User: Which surface of the target does this minibinder cover? The target is a hydroxymyristoyl-ACP dehydratase from the PVC group of bacteria, possibly just one domain.

Target sequence: MHIRTEIKQHMRSLDRAGGSPSADFVFPGAFTGFSGHFPGQPVLPGVCFIEAAVALLEAWHGREATVRQVSNAKFSRMVLPDQPVALRCVKFTNDDHGGRAAIVCEHDGAKAAEFVLDYDLVRDVKS

Starting binder sequence: MIKLTEKQEKIKRRMKESKAPEKLLVLYLNNPFASPQEMLEMLKEELEEGDDEEENKEILKDAEKIIKKFPDISEIFKFFYLVYEKEEEEQ

Predicted structure:
Amino acid sequence: MHIRTEIKQHMRSLDRAGGSPSADFVFPGAFTGFSGHFPGQPVLPGVCFIEAAVALLEAWHGREATVRQVSNAKFSRMVLPDQPVALRCVKFTNDDHGGRAAIVCEHDGAKAAEFVLDYDLVRDVKS
Amino acid sequence: MIKLTEKQEKIKRRMKESKAPEKLLVLYLNNPFASPQEMLEMLKEELEEGDDEEENKEILKDAEKIIKKFPDISEIFKFFYLVYEKEEEEQ
């Protein structure tokens, strides 16, 4: 299973109505992203914040996305198993082909990660 | 709290100014089942350009070093976390 598919299973409170993507995530200890990161000290990997943001965008659009660029990534707080993290899109421009989203990830009232995603929406081609 | 080997610490310090980590991250996000060698092939194809060949060679060289030091998915996650983590400044 693609880790992004697993991450979507842990998404909560998806907000599609407000015009800006937002959702909460809670990752249990069994989440694949903790495997080997790190023995005895499970910490949400930096890449999993980004994967969660892509999962949020895909869920908001109802379409798959291809990441074109990740910019200005910073990871400032550790998120542990069972700790809620809120993902909020604080600047968002999009159209039918893709978008640019500035994402802030918050834990315990403070920023844990931030980055900008430029992405394209994958054309939905079903047989 | 998260411990790297001395070789991994050296690579982390060298890569903070490189474009290679960001490019590998994008390749991973779009190709999660690609092997390290497949990612290097994809990067070579992306960087085929006539105008900025010296920068592209440096990016590829850096990417090869990253993959050599972080050869599997678990180590790649560690690398991305530690390269992008803002370390506390101390006096």
């Amino acid at each position: 299973m693609h880790i992004r598919t697993e991450i979507k299973q842990h998404m909560r409170s998806l907000d599609r109505a407000g015009g800006s993507p937002s959702a909460d995530f809670v990752f249990p200890g069994a989440f694949t992203g903790f495997s080997g990161h790190f023995p005895g000290q499970p910490v949400l990997p930096g890449v999993c914040f980004i994967e969660a943001a892509v999962a949020l965008l895909e869920a908001w659009h109802g379409r798959e996305a291809t990441v074109r660029q990740v910019s200005n990534a910073k990871f400032s707080r550790m998120v542990l198993p069972d700790q809620p993290v809120a993902l909020r899109c604080v600047k968002f421009t999009n159209d039918d082909h893709g978008g640019r989203a500035a994402i802030v990830c918050e834990h315990d009232g403070a920023k844990a990660a931030e980055f900008v995603l430029d992405y394209d929406l994958v054309r939905d081609v079903k047989s | 709290m998260i411990k790297l080997t001395e070789k991994q610490e050296k690579i982390k310090r060298r890569m903070k100014e490189s474009k290679a980590p960001e490019k590998l991250l994008v390749l991973y996000l779009n190709n999660p089942f690609a092997s390290p060698q497949e990612m290097l092939e994809m990067l070579k194809e992306e960087l085929e350009e006539g105008d900025d060949e010296e920068e592209n060679k440096e990016i590829l060289k850096d990417a090869e070093k990253i993959i050599k030091k972080f050869p599997d998915i678990s180590e790649i996650f560690k690398f991305f976390y530690l390269v992008y983590e803002k370390e506390e400044e101390e006096q």

Reply: It covers a hydrophobic helical patch around the target's Val47 and Ile50, the strand from Thr66 to Ser71, and loops bearing His2, His37, Phe38 and Phe75. The binder's second and fifth helices supply most contacts. All structures and binding effects here are computed, not measured.

User: Take the starting binder as the reference, replacing it whenever a candidate does better. True or false: Ile2 to Leu with Glu85 to Met strengthens binding.

Reply: True, predicted binding improves, and this candidate becomes the reference. Leu2 rests against the target's Phe38 as Ile did, and position 85 still only grazes target Phe75. Elsewhere, binder Tyr81 gains contact with target Phe38, and binder Tyr84 forms a backbone hydrogen bond with target Phe75. Neither mutation can be credited alone.

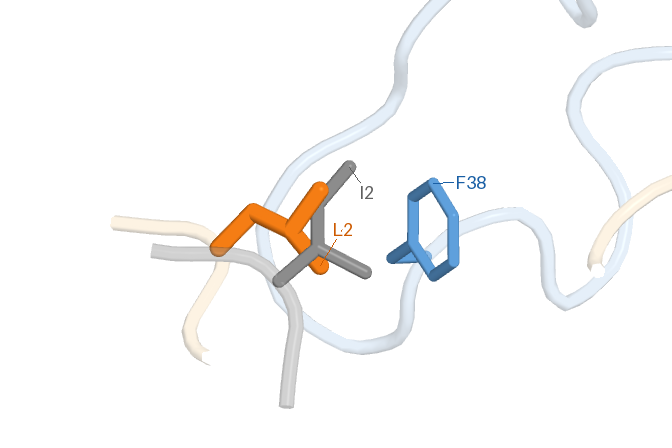
Ile2 to Leu beside target Phe38, with the old side chain gray, the new one orange and target residues blue. Each close-up shows one of several predicted models, with close polar atoms joined by dashes; the description keeps to bonds found in a majority of the models.

User: True or false: Ile11 to Leu, Tyr28 to His, Asn31 to His and Tyr81 to Ser would boost affinity.

Reply: False; predicted affinity stays about level, so the reference stands. Positions 11 and 31 make no lasting contact. His28 gives up Tyr's packing on target Val47 and only brushes Glu51. Ser81 trades aromatic packing on the target's His37, Phe38 and Val43 for a hydrogen bond to its Gly46 backbone, which may offset the losses.

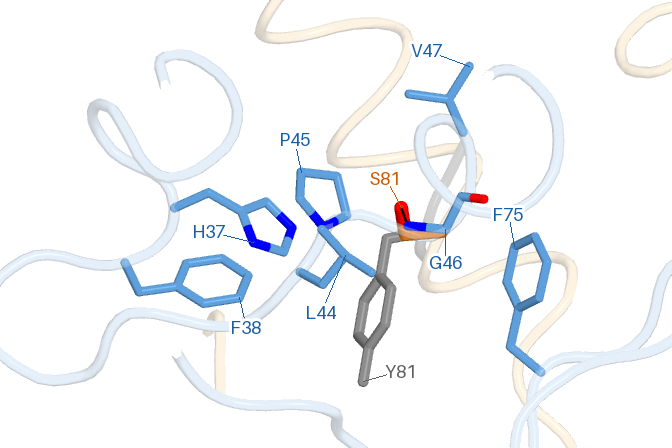
Tyr81 to Ser near target His37, Phe38, Pro45 and Gly46.

User: Do Asn30 to Glu and Lys86 to Asn reduce affinity?

Reply: Yes, predicted affinity falls sharply, and no reliable bound arrangement emerges. In the reference, Asn30 hydrogen-bonds to the backbone of target Val67, while Lys86 lies against target Lys74 and Ser76 and pairs backbones with Phe75. Either attachment could be disturbed.

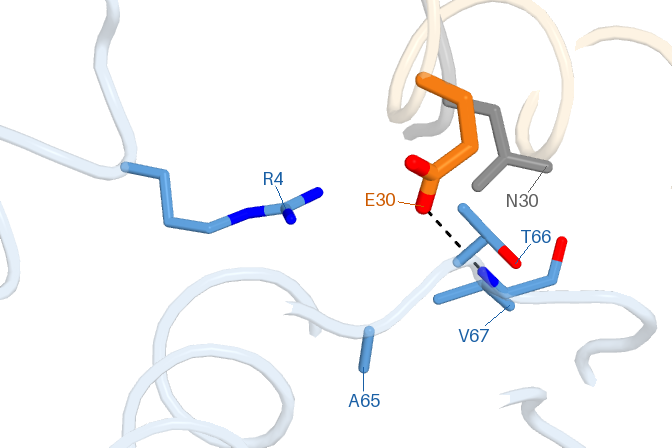
Asn30 to Glu near target Arg4, Thr66 and Val67.

User: Classify the effect on binding of Ser35 to Thr, Lys78 to Met, Leu82 to Glu and Lys86 to Glu: increased, decreased or unchanged?

Reply: Decreased, in the prediction. Met78 keeps contact with target Phe38 but loses His37 and the hydrogen bond to the Gly36 backbone, which Lys's amine can donate and Met's side chain cannot. Glu86 leaves the target, and binder Tyr81 loses most of its packing. Positions 35 and 82 stay off the interface.

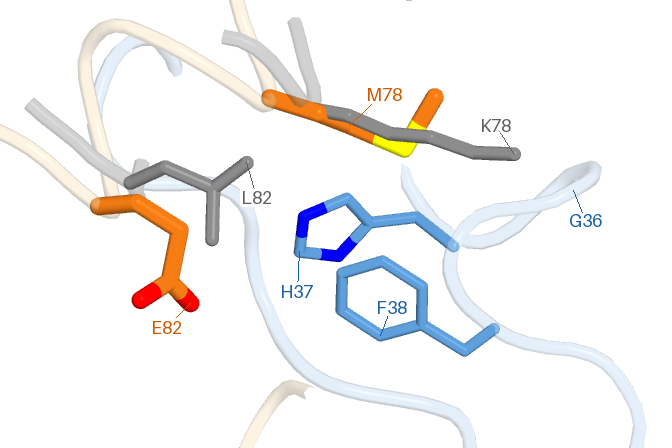
Lys78 to Met and Leu82 to Glu with target Gly36, His37 and Phe38.

User: Is Leu29 to Met with Phe80 to Asp neutral for binding?

Reply: No, it is predicted to be highly detrimental, leaving the binder's placement uncertain. Leu29 normally nestles against the target's Ile50, Glu51 and Val67, and Phe80 skims its Val47 and Phe75. Flexible Met may fit less well, and Asp would put a charge beside hydrophobic groups.

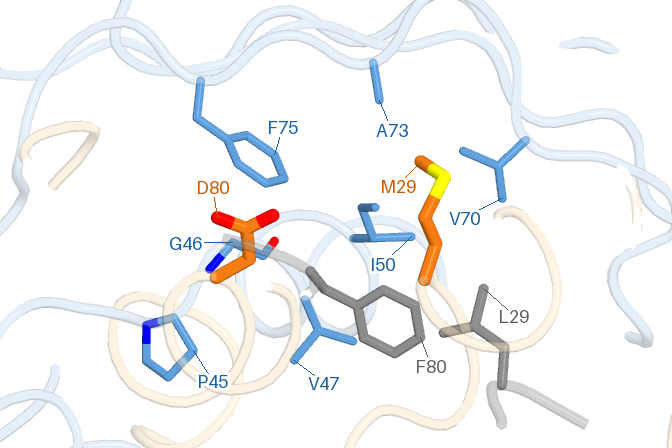
Leu29 to Met and Phe80 to Asp, laid onto the earlier design's pose, near target Val47, Ile50 and Phe75.

User: Suppose Asn30 to Asp and Lys78 to Arg were introduced. What would happen to binding?

Reply: It is expected to weaken greatly, again without a dependable pose. Asp resembles Asn in shape but lacks its amide donor, so it may be unable to keep the bond to target Val67. Arg retains Lys78's charge, though its bulkier tip might not suit the target's Gly36 to Phe38 loop.

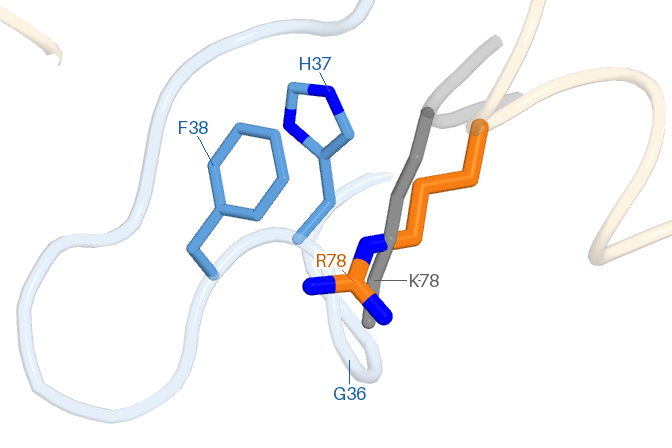
Lys78 to Arg beside target Gly36, His37 and Phe38.

User: True or false: Pro32 to Ser with Lys86 to Tyr strengthens binding.

Reply: False; modelled binding gets weaker. Ser32 barely reaches target His2, where Pro's ring packed, and Tyr86 holds none of Lys's contacts. Binder Tyr84 also loses its backbone bond with target Phe75, and binder Leu25 slips off target Ile50.

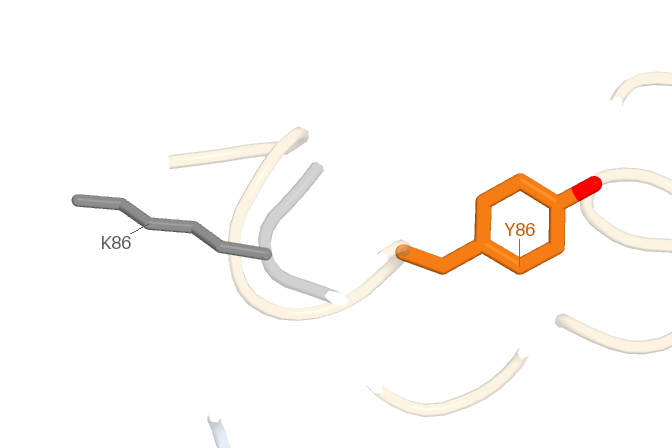
Lys86 to Tyr, with the old binder laid onto the new pose and no target residue close enough to draw.

User: True or false: Leu25 to Ser with Lys86 to Ile would boost affinity.

Reply: False; predicted affinity drops steeply, with no convincing complex. Leu25 covers the target's Ile50 and Val70, which small, polar Ser is unlikely to manage. Branched Ile86 might also disturb the backbone pairing with target Phe75.

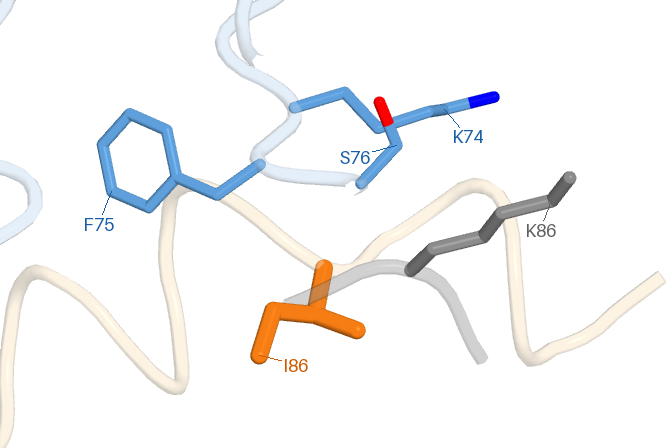
Lys86 to Ile, laid onto the earlier design's pose, beside target Lys74, Phe75 and Ser76.

User: Do Tyr28 to His and Phe33 to Met reduce affinity?

Reply: Yes, computed affinity decreases. The smaller, more polar His28 only grazes target Val47 and Glu51. Met33 still meets target His2, but binder Tyr81 loses target Val43. His28 also appeared in a candidate that held level, so its cost may depend on the accompanying mutations.

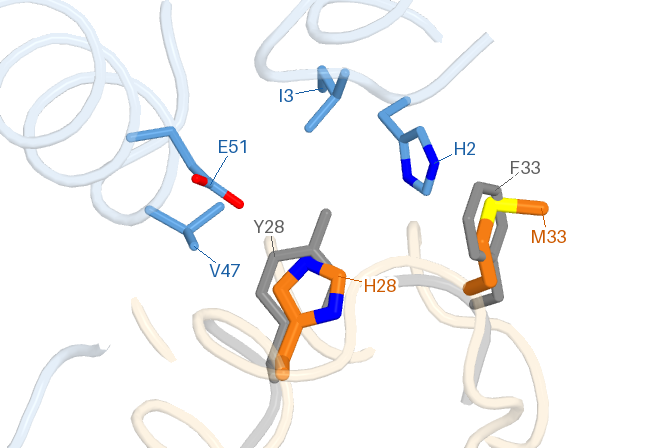
Tyr28 to His and Phe33 to Met near target His2, Val47 and Glu51.

User: How would you classify the effect of Phe77 to Ile with Tyr84 to Phe?

Reply: Predicted binding is increased, and both mutations enter the reference. Ile77 keeps the target's Pro45 and Val47 while letting go of its Ile3. Phe84 preserves Tyr's packing on target Ala73 and Phe75, and the backbone bond. The contacts don't explain the gain, although shedding a hydroxyl may suit this nonpolar spot.

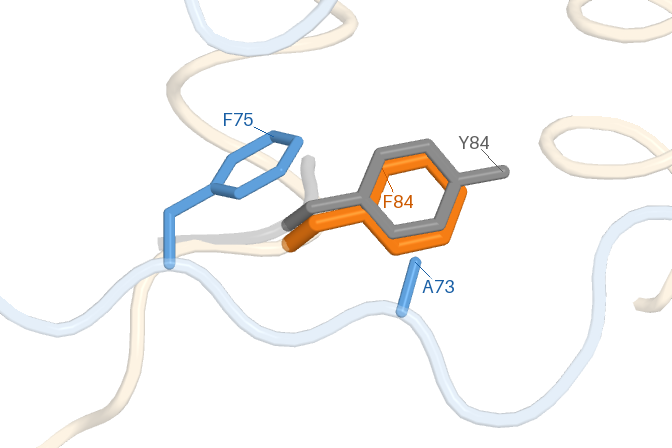
Tyr84 to Phe beside target Ala73 and Phe75.

User: Is Val26 to Ala with Tyr81 to His neutral?

Reply: Yes, about neutral in the prediction, so neither is kept from this candidate. Ala26 retains only a trace of Val's contact with the target strand from Val67 to Gln69. His81 keeps target His37 and Pro45, loses Phe38 and Val43, and adds a hydrogen bond to the Gly46 backbone. A loss and a gain may be cancelling.

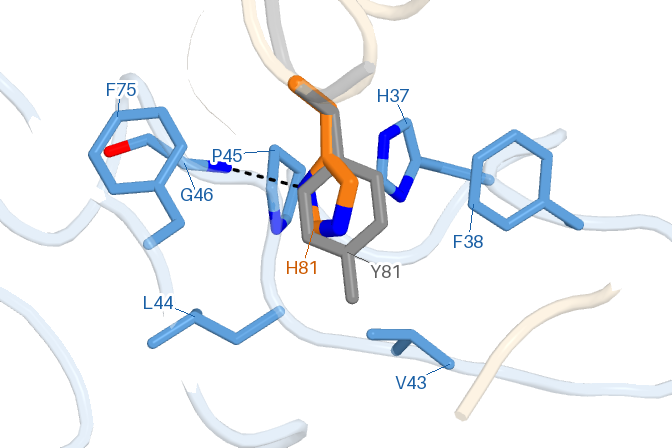
Tyr81 to His among target His37, Phe38, Val43, Pro45 and Gly46.

User: Suppose Met1 to Asn, Asn31 to His, Met42 to Ile and Tyr81 to His were introduced. What would happen?

Reply: Binding is predicted to improve, and all four carry forward. Asn1 drops Met's faint contacts, and positions 31 and 42 stay clear of the target. His81 again exchanges some packing for the bond to target Gly46, now with binder Val26 intact. That bond is a plausible contributor, but the mutations are not separated.

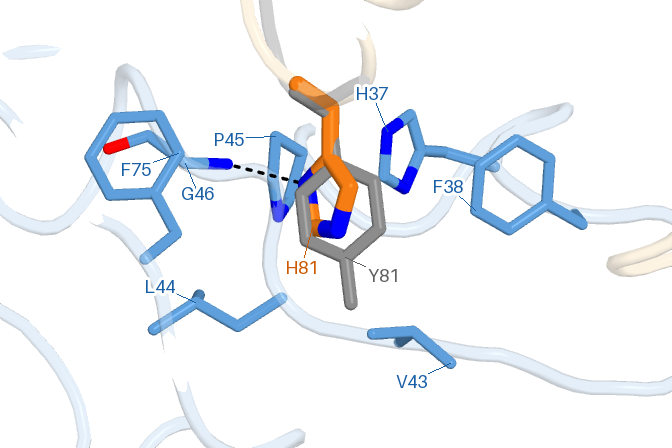
Tyr81 to His near target His37, Pro45 and Gly46.

User: True or false: Tyr28 to Val, Leu29 to His, Pro32 to Lys and Phe80 to Tyr strengthen binding.

Reply: False; predicted binding is much weaker, and the pose cannot be trusted. In the reference, Tyr28 and Phe80 both lean on target Val47, Leu29 on Ile50 and Val67, and Pro32 on His2. Shrinking one of these side chains and adding polarity to the others probably undermines that packing.

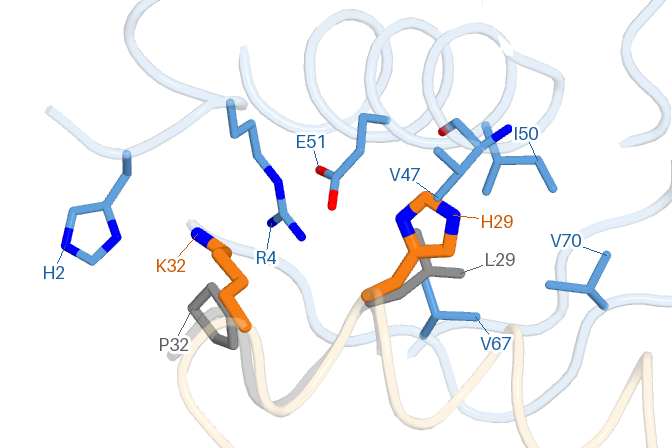
Leu29 to His and Pro32 to Lys near target His2, Arg4, Ile50 and Val67.

User: True or false: Asn1 to Met, Ile77 to Phe, His81 to Tyr and Phe84 to Tyr would boost affinity.

Reply: False; computed affinity goes down a long way with these starting residues restored. Positions 77 and 84 keep their partners, and Met1 merely brushes target Gln41. Tyr81 regains target Phe38 and Val43 but loses Pro45 and the Gly46 bond. This supports the reference's four residues as a group.

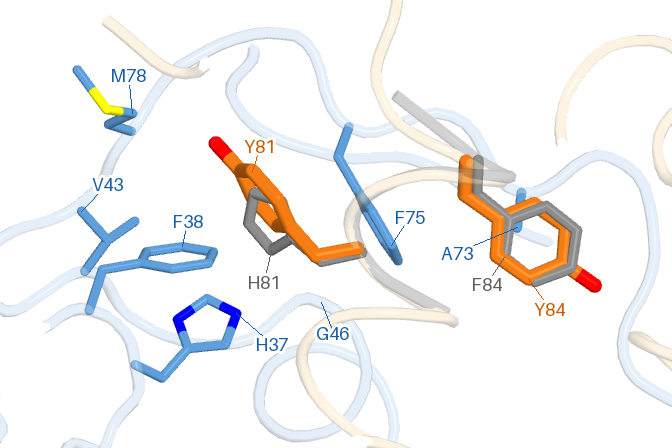
His81 to Tyr and Phe84 to Tyr near target His37, Phe38, Gly46 and Phe75.

User: Do Glu22 to Gln and Pro32 to His reduce affinity?

Reply: Yes, predicted affinity decreases. Position 22 only skims the target around Ser71 either way. His32 loses Pro's contact with target His2, and binder Phe33 loses it too, suggesting that rigid Pro helps position this loop.

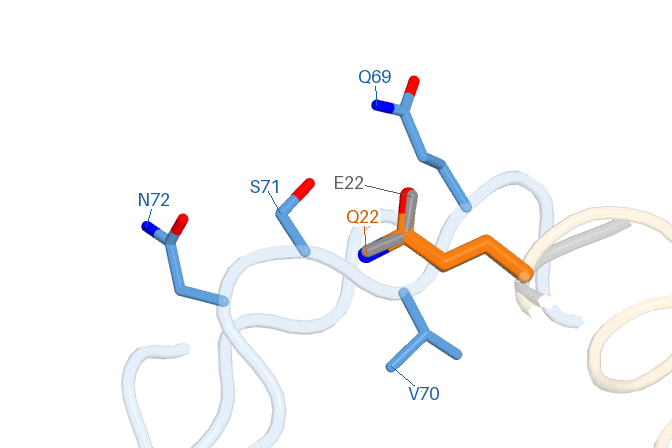
Glu22 to Gln beside target Gln69, Val70, Ser71 and Asn72.

User: How would you classify the effect of Asn1 to Asp with Leu29 to Phe?

Reply: Greatly decreased, according to the prediction. Position 1 stays off the target. Phe29 keeps Leu's contacts, including the backbone bond to target Arg4, and adds Val47 and Val70, but binder Phe33 loses target His2. The larger ring may crowd the site, so extra contacts need not mean a better fit.

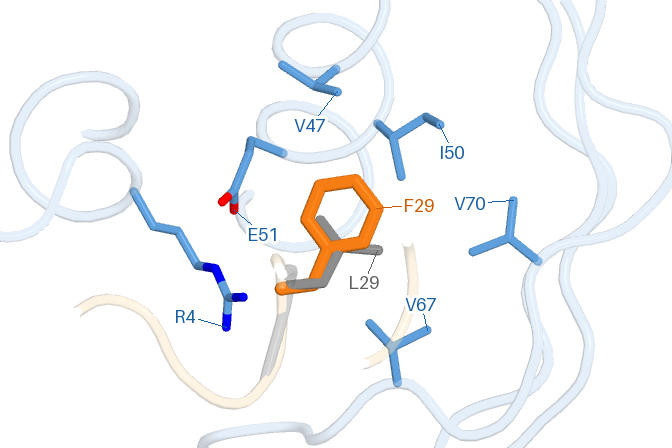
Leu29 to Phe among target Val47, Ile50, Glu51, Val67 and Val70.

User: Is Phe33 to Leu with Phe80 to Arg neutral?

Reply: No, it is predicted to be very detrimental. Leu33 loses target His2, and charged Arg80 loses hydrophobic Val47. The binder's Ile77, His81 and Phe84 each shed an interaction too, suggesting that the fifth helix sits less well.

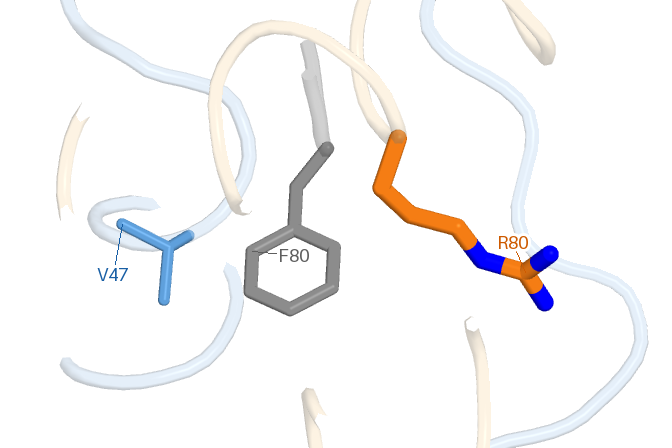
Phe80 to Arg near target Val47.

User: Suppose Phe80 to Leu and Lys86 to Val were introduced. What would happen?

Reply: Predicted binding weakens. Val86 preserves the backbone bond with target Phe75 and the contact with Ser76, and adds Lys74. Leu80, however, no longer holds target Val47, and binder Ile77 loses target Pro45. Despite some new contacts elsewhere, losing Phe80's ring seems the likelier cause.

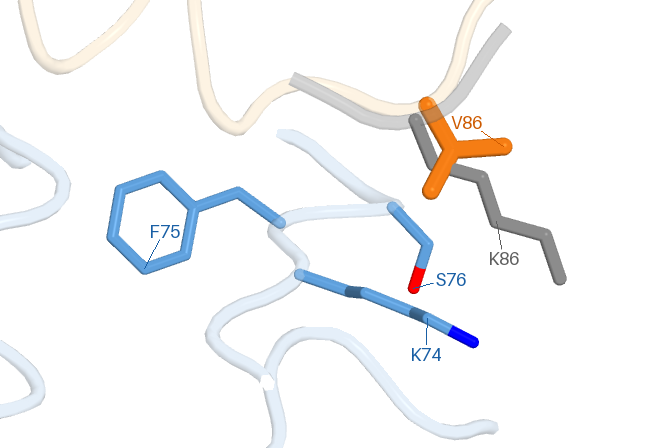
Lys86 to Val beside target Lys74, Phe75 and Ser76.

User: True or false: Tyr28 to Phe with Phe84 to Gly strengthens binding.

Reply: False; modelled binding gets far weaker. Phe28 still sits on target Val47. Gly84 keeps the backbone bond but has no side chain to cover target Ala73 and Phe75, and binder His81 loses target Pro45. The missing ring, perhaps with Gly's tendency to loosen helices, is the probable explanation.

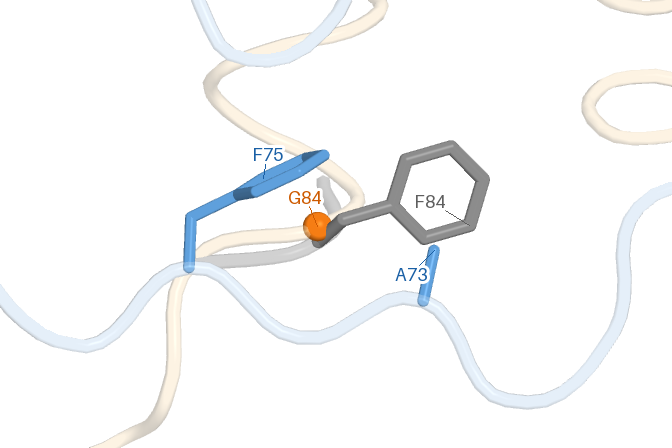
Phe84 to Gly beside target Ala73 and Phe75.

User: Which design comes out best overall?

Reply: The current reference, which carries Met1 to Asn, Ile2 to Leu, Asn31 to His, Met42 to Ile, Phe77 to Ile, Tyr81 to His, Tyr84 to Phe and Glu85 to Met. It is predicted to bind far better than the start, with a confidently modelled interface.

Final binder sequence: NLKLTEKQEKIKRRMKESKAPEKLLVLYLNHPFASPQEMLEILKEELEEGDDEEENKEILKDAEKIIKKFPDISEIIKFFHLVFMKEEEEQ

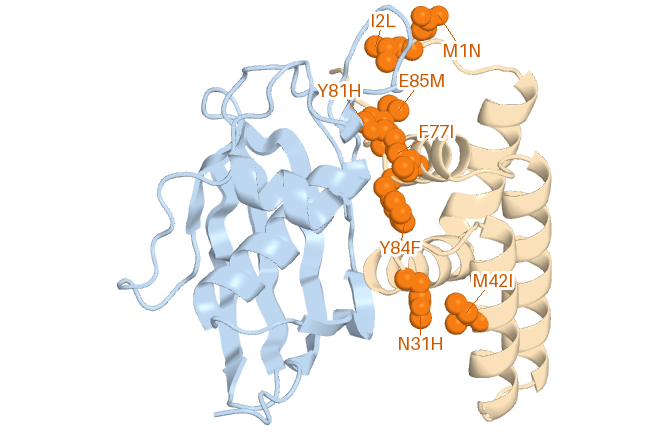
The whole final complex, with the target pale blue, the binder pale orange and side chains that differ from the start as orange spheres.

User: What does this target want from a binder?

Reply: The predictions favor well-fitted hydrophobic packing with hydrogen bonds to the target's backbone, though grouped mutations make each preference an inference. On the binder's second helix, Leu25 and Leu29 cover target Ile50, Tyr28 meets Val47, and Val26 and Asn30 hold the strand at Val67. Binder Pro32 and Phe33 sit against target His2.

On the fifth helix, the predictions favor Ile77 and aromatic Phe80 at target Val47, Lys78 at Phe38, His81 bonding to Gly46, and Phe84 over Ala73 and Phe75. The backbones of binder residues 84 and 86 pair with target Phe75, and every candidate replacing Lys86 fares worse.

They argue against acidic residues at binder position 30, charge at 80, stripping the side chain from 84, and replacing Leu29 or Pro32, even when a bulkier residue touches more of the target.